User: A phenylalanine on a helix of my target, a DUF4180 domain-containing protein from Bacteroidota, faces CDR2 of a designed nanobody. How should I read replacements around this site?

Target: MEFIEHKTKNGLVVEVKTDLVLKELQDFIDILGNAYYLGANGIVVQSQDLHNDFFELKTKLAGEILQKFSNYRQKLAIIGNYDNIESKSLNDFIRESNKFGNILFVSCLEDAFVSLQ

Starting nanobody: QVQLVESGGGLVQAGGSLRLSCAASRRTSDFAYMAWFRQAPGKEREFVAKINVILNTATYGDSVKGRFTISRDKGKNTVYLQMDSLKPEDTAVYYCAASKEFSTGNIPSEYDYWGQGTQVTVSS

Predicted starting complex, target first:
């Protein structure tokens, strides 16, 4: 797992590069710890690096991760394509999270930098 | 036990179309990715397309981009490959595959379950 640092107007953003699937809460706790050590003001991951359990809301994984990022006062941007989701509950979760949550669903790295302000 | 069964293969003239189906014995939402691979005689299995079963996002091999479309049927345990503008080079056995875990390399070893294959033959 590698952490790429991006200096932005609003501070340091850390991009996570990994060949491993991010599949459980502990993986995100580890990311939070590394981001804290680096002094990050935001964290970026790719949606293809997440286990589908994150997007399956009945597992409650996304909710647990959201709570951890809130407790650490840290934001996460997840880069992906969200245009073709059929689940209404997942679409609603993404919409609400983008308005008020610490997890942001964006389409590219540039949008992540804007949204993580 | 997971079973994947392909259908829809056959003989078609160049420029024509075929639609392959892959029926799964379990809900496709039990997987992370479903994919199509193909193998021509004497060649290695080649990645064709994959779909994330929750996000419905697709990735294609370079040789089929713009001509093939992978899709998943709502509420059914089925994945499709719509193959348009077929060329003789598309002649191969087409395999359906599925993975429970993350799959990023577009290589056969990252898939846990395989169908028996369906033959597609494109004549000139």
């Amino acid at each position: 797992m590698e952490f790429i640092e991006h200096k932005t107007k609003n501070g340091l953003v850390v991009e996570v590069k990994t060949d491993l699937v991010l599949k459980e809460l502990q993986d995100f706790i580890d990311i939070l710890g590394n981001a804290y050590y680096l002094g990050a003001n935001g964290i970026v991951v790719q949606s293809q690096d997440l286990h589908n359990d994150f997007f399956e809301l009945k597992t409650k994984l996304a909710g647990e991760i959201l709570q951890k990022f809130s407790n650490y006062r840290q934001k996460l941007a997840i880069i992906g394509n969200y245009d073709n989701i059929e689940s209404k509950s997942l679409n609603d979760f993404i919409r609400e999270s983008n308005k008020f949550g610490n997890i942001l669903f964006v389409s590219c790295l540039e949008d992540a930098f804007v949204s993580l302000q | 036990q997971v079973q994947l069964v392909e259908s829809g293969g056959g003989l078609v003239q160049a420029g024509g179309s075929l639609r392959l189906s892959c029926a799964a014995s379990r809900r496709t939402s039990d997987f992370a990715y479903m994919a199509w691979f193909r193998q021509a005689p004497g060649k290695e299995r080649e990645f064709v397309a994959k779909i994330n079963v929750i996000l419905n996002t697709a990735t294609y091999g370079d040789s089929v981009k713009g001509r093939f479309t992978i899709s998943r049927d709502k509420g059914k345990n089925t994945v499709y490959l719509q193959m348009d503008s077929l060329k003789p080079e598309d002649t191969a056995v087409y395999y359906c595959a599925a993975s429970k875990e993350f799959s990023t390399g577009n290589i056969p070893s990252e898939y846990d379950y395989w169908g028996q294959g369906t033959q597609v033959t494109v004549s000139s």

Advisor: Every structure and outcome here is computed, reflecting a model's assessment of the interface rather than a measurement. Each step is compared with the working design, the best so far. Numbering runs sequentially along each chain, without an antibody scheme.

User: The binder's I54, in CDR2, rests against target N52, F55 and E56. What does I54S do?

Advisor: Predicted binding is reduced. The model cannot place this variant reliably, but serine probably gives up useful nonpolar contact.

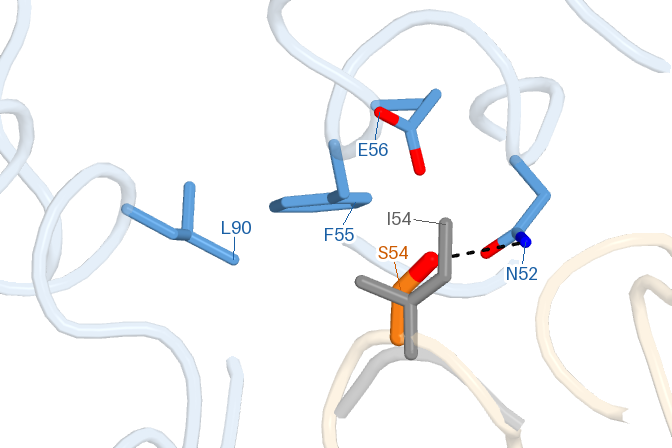
I54S beside target N52, F55, E56 and L90, with the old side chain gray, the new one orange and target residues blue. Throughout, dashed lines are the polar contacts of just the one model drawn; a bond that most other predictions lack is treated as absent in the text.

User: The binder's own N52, also in CDR2, hydrogen-bonds to target N52. What about changing it together with I54, as N52E/I54W?

Advisor: The pair ranks worse. No dependable pose emerges, and the added charge cannot be separated from the added bulk.

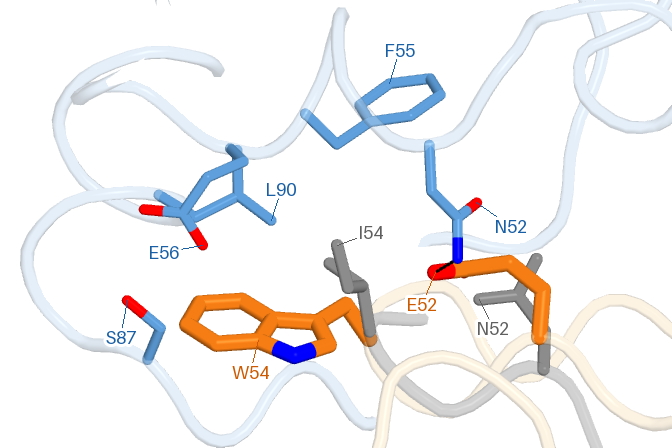
N52E/I54W with target N52, F55, E56, S87 and L90.

User: And N52H alone, replacing that hydrogen-bonding amide with a ring?

Advisor: It is predicted to bind worse. Its placement is uncertain, though histidine may be unable to reproduce the amide's bonding geometry.

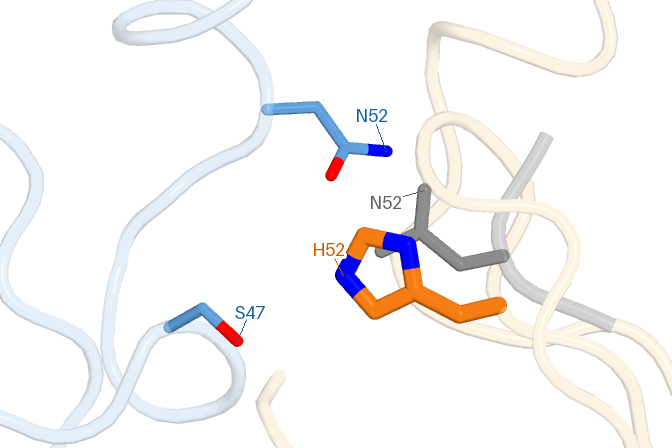
N52H near target S47 and N52.

User: In CDR3, E101 hydrogen-bonds to target H51. How does E101D fare?

Advisor: By the model, it is less likely to bind. Aspartate holds the same charge on a shorter arm, perhaps awkwardly, but there is no trustworthy pose to confirm that.

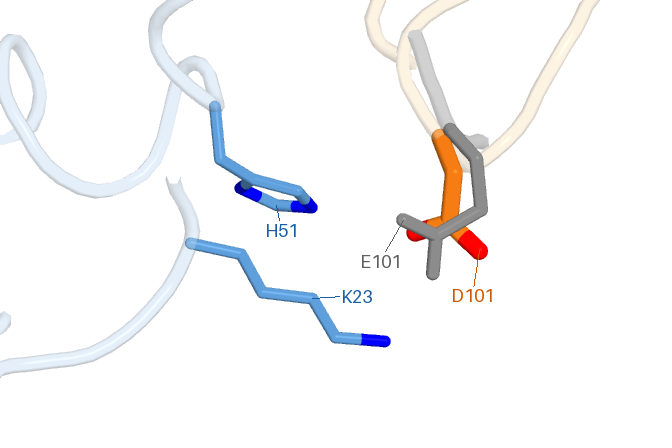
E101D laid onto the earlier design's pose, with target K23 and H51.

User: The binder's L55, in CDR2, lies against target F55 and I85. What happens with L55I?

Advisor: Predicted binding is reduced, and the pose is unresolved. Since isoleucine is equally large and similarly hydrophobic, side-chain shape probably matters here.

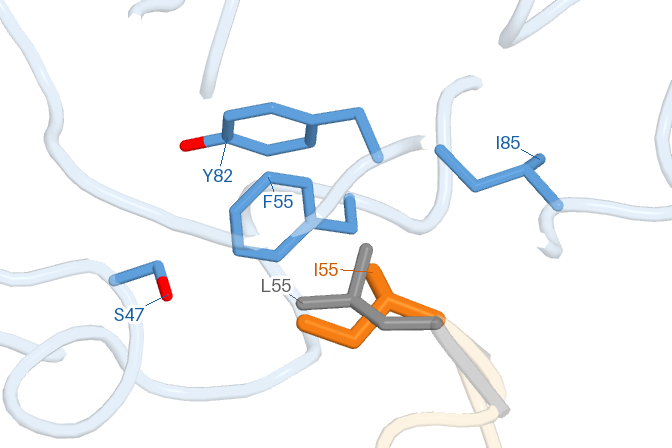
L55I overlaid on the earlier design's pose, with target S47, F55, Y82 and I85.

User: T104 in CDR3 only grazes target Q48. What about T104N?

Advisor: The modelled interface improves, and T104N enters the working design. Asparagine hydrogen-bonds to the backbone of target D19, so its longer reach seems to find a partner that threonine misses.

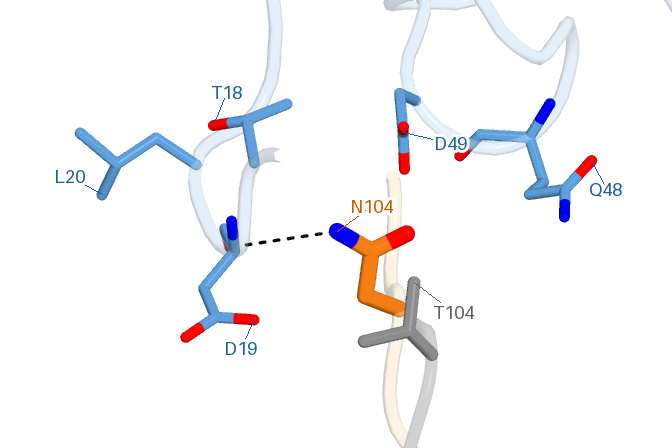
T104N among target T18, D19, L20, Q48 and D49.

User: I54F/N104K changes both that D19 partner and the isoleucine beside target F55. How does it compare?

Advisor: It ranks far worse, with no reliable placement. The ring might crowd the target, or lysine might forfeit the backbone bond, but neither replacement is isolated.

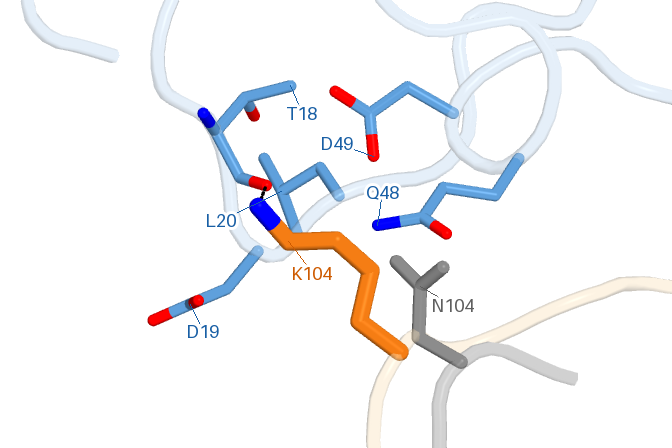
N104K with target T18, D19, L20, Q48 and D49.

User: The binder's F102, in CDR3, now touches target V21, Q48, L50 and H51. What does F102Y do?

Advisor: Predicted binding is essentially unchanged, so phenylalanine stays. Tyrosine sits against target V21, Q48 and D49 and hydrogen-bonds to the Q48 backbone, apparently an even exchange of contacts.

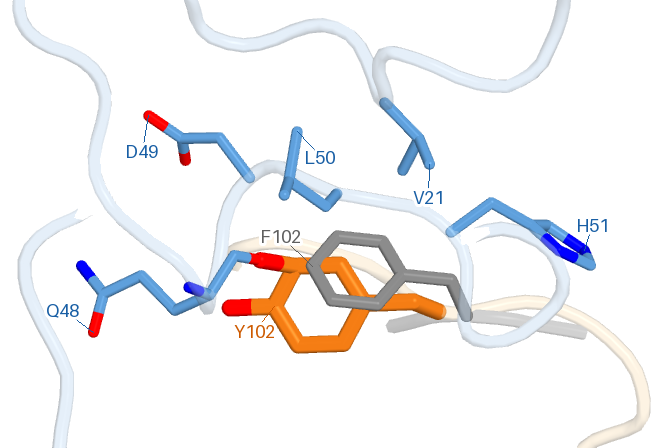
F102Y beside target V21, Q48, D49, L50 and H51.

User: And E101G, removing the side chain that bonds to target H51?

Advisor: It ranks about the same and is not carried forward. Glycine makes a backbone-to-backbone hydrogen bond with target N52, and the binder's A32 gains contact with that residue. These may offset the lost bond, which suggests that aspartate's trouble involves more than simply missing H51.

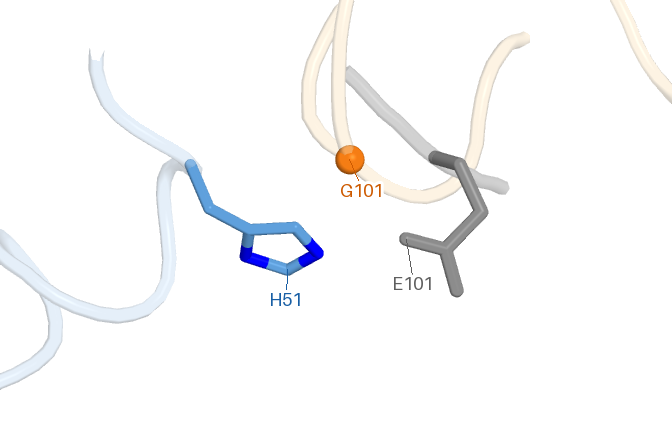
E101G next to target H51.

User: What if F102T replaces the ring lying on target V21, Q48, L50 and H51?

Advisor: Predicted binding is improved, and F102T joins T104N in the working design. Threonine still touches target V21 and H51 and adds a hydrogen bond to the backbone of target N52. Its methyl and hydroxyl groups seem well matched to this partly nonpolar, partly polar patch.

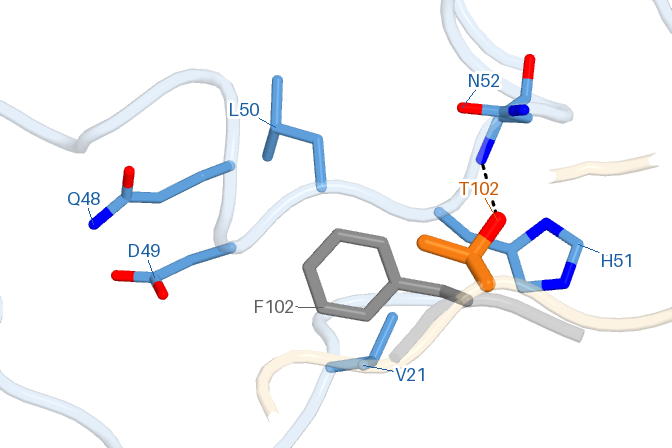
F102T with target V21, Q48, D49, L50, H51 and N52.

User: In CDR2, N52 bonds to target N52 and T57 leans on target N81. How does N52G/T57S do?

Advisor: The modelled interface deteriorates sharply. Serine keeps the N81 contact, but glycine finds no stable partner. Although the binder's L55 gains target Y82, A32 loses its backbone bond to target N52, T102 its contact with target H51, and N104 a bond to target D49. Emptying position 52 may unsettle neighbouring loops, though this pair alone cannot establish that.

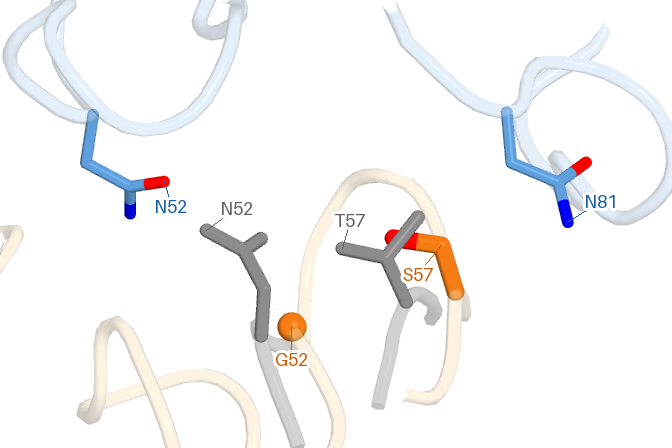
N52G/T57S near target N52 and N81.

User: N56 in CDR2 touches target N84 and hydrogen-bonds to its backbone. What about N56E?

Advisor: It is predicted to bind far worse. Glutamate still touches N84 but loses the bond and sits close to target E86. Repulsion between the acids probably compounds the loss of the amide.

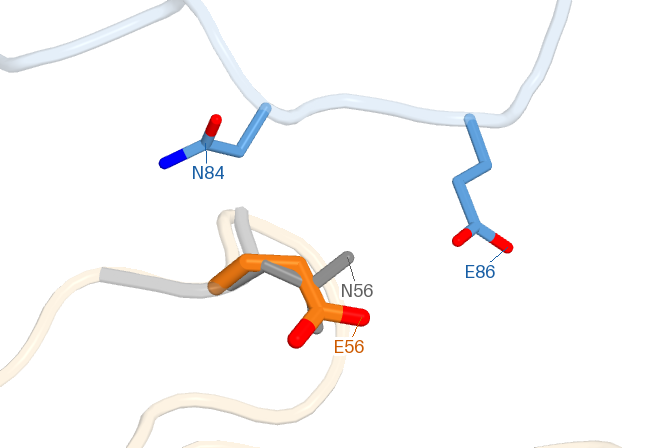
N56E beside target N84 and E86.

User: The binder's T102 contacts target V21 and H51 and bonds to the target's N52 backbone. What follows from T102L?

Advisor: Predicted binding is greatly reduced. Leucine retains only the H51 contact, plausibly because it has neither threonine's hydroxyl nor the broad face of an aromatic ring.

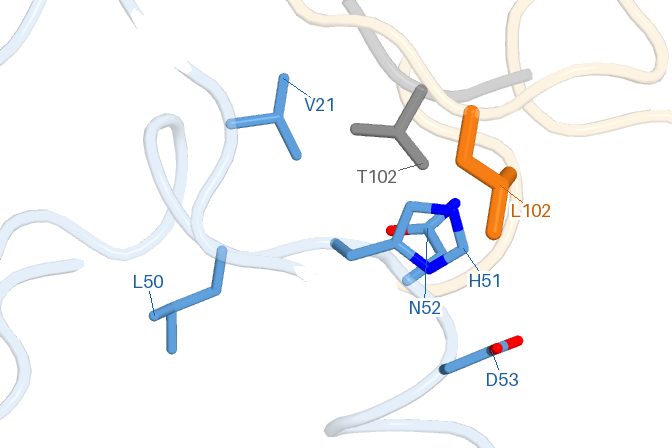
T102L among target V21, L50, H51, N52 and D53.

User: How about L55G, at the leucine resting on target F55 and I85?

Advisor: That ranks far worse. The model settles on no clear arrangement, but glycine presumably leaves this hydrophobic patch uncovered and may loosen the loop.

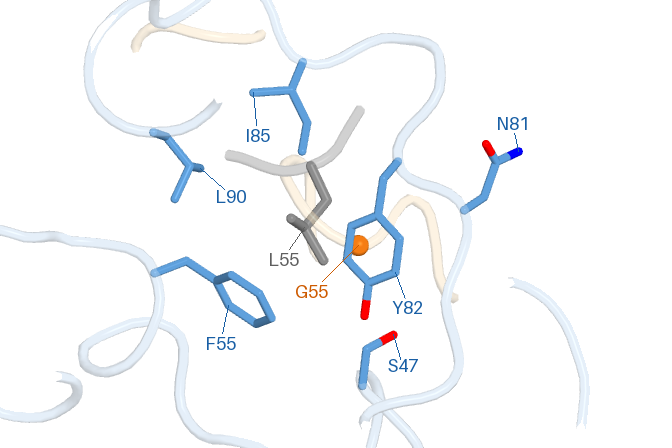
L55G with target S47, F55, N81, Y82, I85 and L90.

User: In the working design, the binder's N52 bonds to target N52, and I54 touches that same residue. What does N52I/I54T do?

Advisor: By the model, it is far less likely to bind. No reliable contacts can be read, so losing the amide, shrinking the hydrophobic side chain at 54, or both could be responsible.

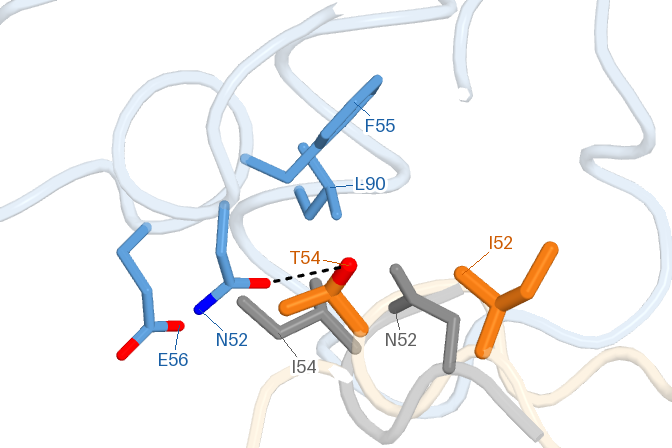
N52I/I54T near target N52, F55, E56 and L90.

User: The binder's N104 now hydrogen-bonds to target D49 as well as the D19 backbone. And N104Y?

Advisor: It ranks worse. Tyrosine lies against target D19, L20, V21 and D49 and bonds to the backbones of L20 and V21. These ample contacts do not explain the decline, though asparagine's particular bonds may be worth more.

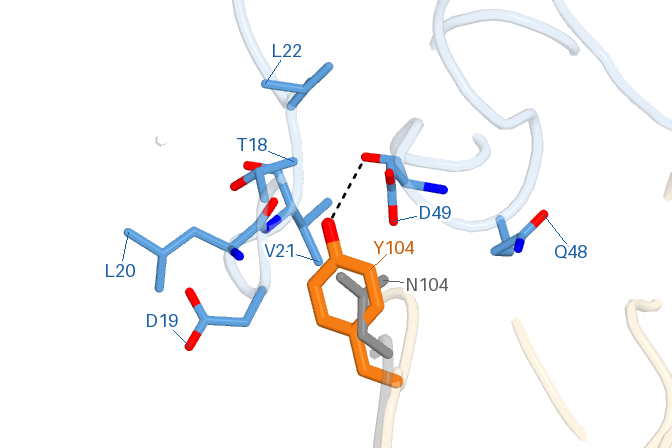
N104Y with target D19, L20, V21, D49 and their neighbours.

User: L55Y/N56Y replaces the leucine on target F55 and I85 and the asparagine bonded to target N84. What is the result?

Advisor: Predicted binding is much reduced, and the pose is uncertain. Adjacent aromatic rings may be too bulky here, but their separate effects are unknown.

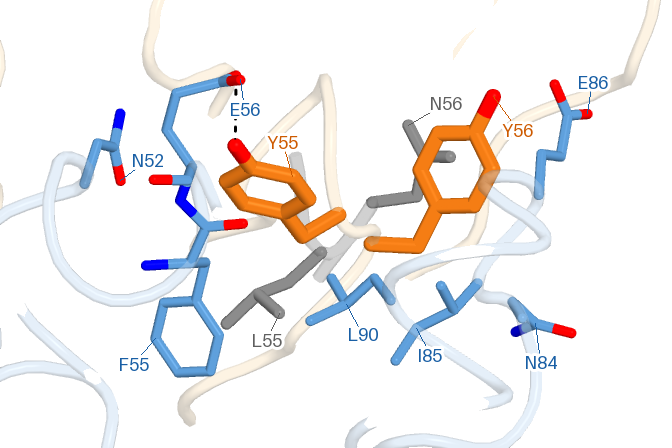
L55Y/N56Y with target F55, N84, I85, E86 and nearby residues.

User: What about N52R/T57S, again changing the binder's hydrogen bond to target N52 and its contact with target N81?

Advisor: It ranks far better, and both replacements enter the working design. Arginine hydrogen-bonds to target N52 and the backbones of target S47 and L50, while lying against target F55. Serine keeps the N81 contact. The binder's I54 shifts from target N52 to E56, and A32 loses its backbone bond to target N52.

N52G/T57S differs from this variant only at position 52, so arginine accounts for the gap between them, although the effect of T57S itself is unknown. Arginine's long chain probably lets its guanidinium group reach backbone carbonyls that shorter residues cannot.

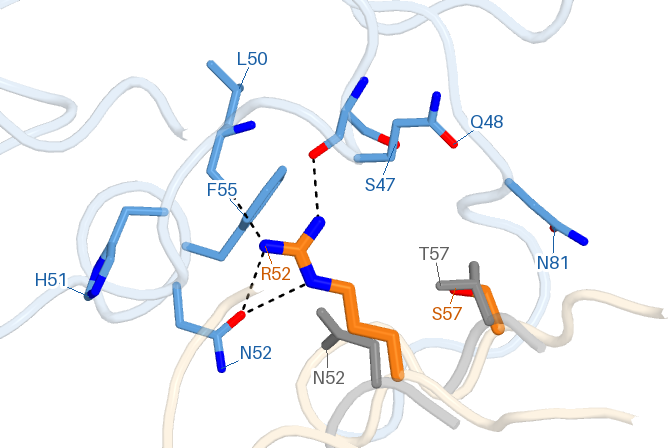
N52R/T57S among target S47, Q48, L50, H51, N52, F55 and N81.

User: Which design comes out best overall?

Advisor: The one carrying N52R/T57S/F102T/T104N. It is predicted to bind far better than the start, and its interface is modelled with confidence.

Final nanobody: QVQLVESGGGLVQAGGSLRLSCAASRRTSDFAYMAWFRQAPGKEREFVAKIRVILNSATYGDSVKGRFTISRDKGKNTVYLQMDSLKPEDTAVYYCAASKETSNGNIPSEYDYWGQGTQVTVSS

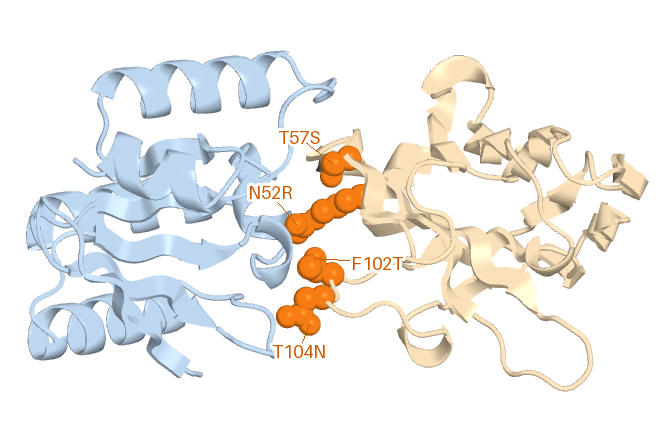
The whole final complex, with the target pale blue, the binder pale orange and side chains that differ from the start as orange spheres.

User: So what does this target want from a binder?

Advisor: The predictions favor hydrogen bonds to the target's backbone, arranged around a hydrophobic contact at its F55. In CDR2, that means a long donor, arginine, at 52 to reach target S47 and L50. Beside it, isoleucine at 54 covers target F55 and E56, and leucine at 55 covers target F55, Y82 and I85. A neutral amide at 56 suits the backbone of target N84, while serine or threonine at 57 can touch target N81. The binder's framework R72 also forms a salt bridge with target E86, though no step tests it.

In CDR3, the predictions favor compact polar residues: threonine at 102 for the backbone of target N52, and asparagine at 104 for target D19 and D49. Position 101 accepts glutamate or glycine about equally.

They argue against an acid at 56 near target E86, aspartate at 101, histidine at 52, serine at 54, leucine at 102, tyrosine at 104, and removing or reshaping the leucine at 55. Even conservative replacements can reduce predicted binding here, and where a side chain places its contacts appears to matter more than how much of the target it touches.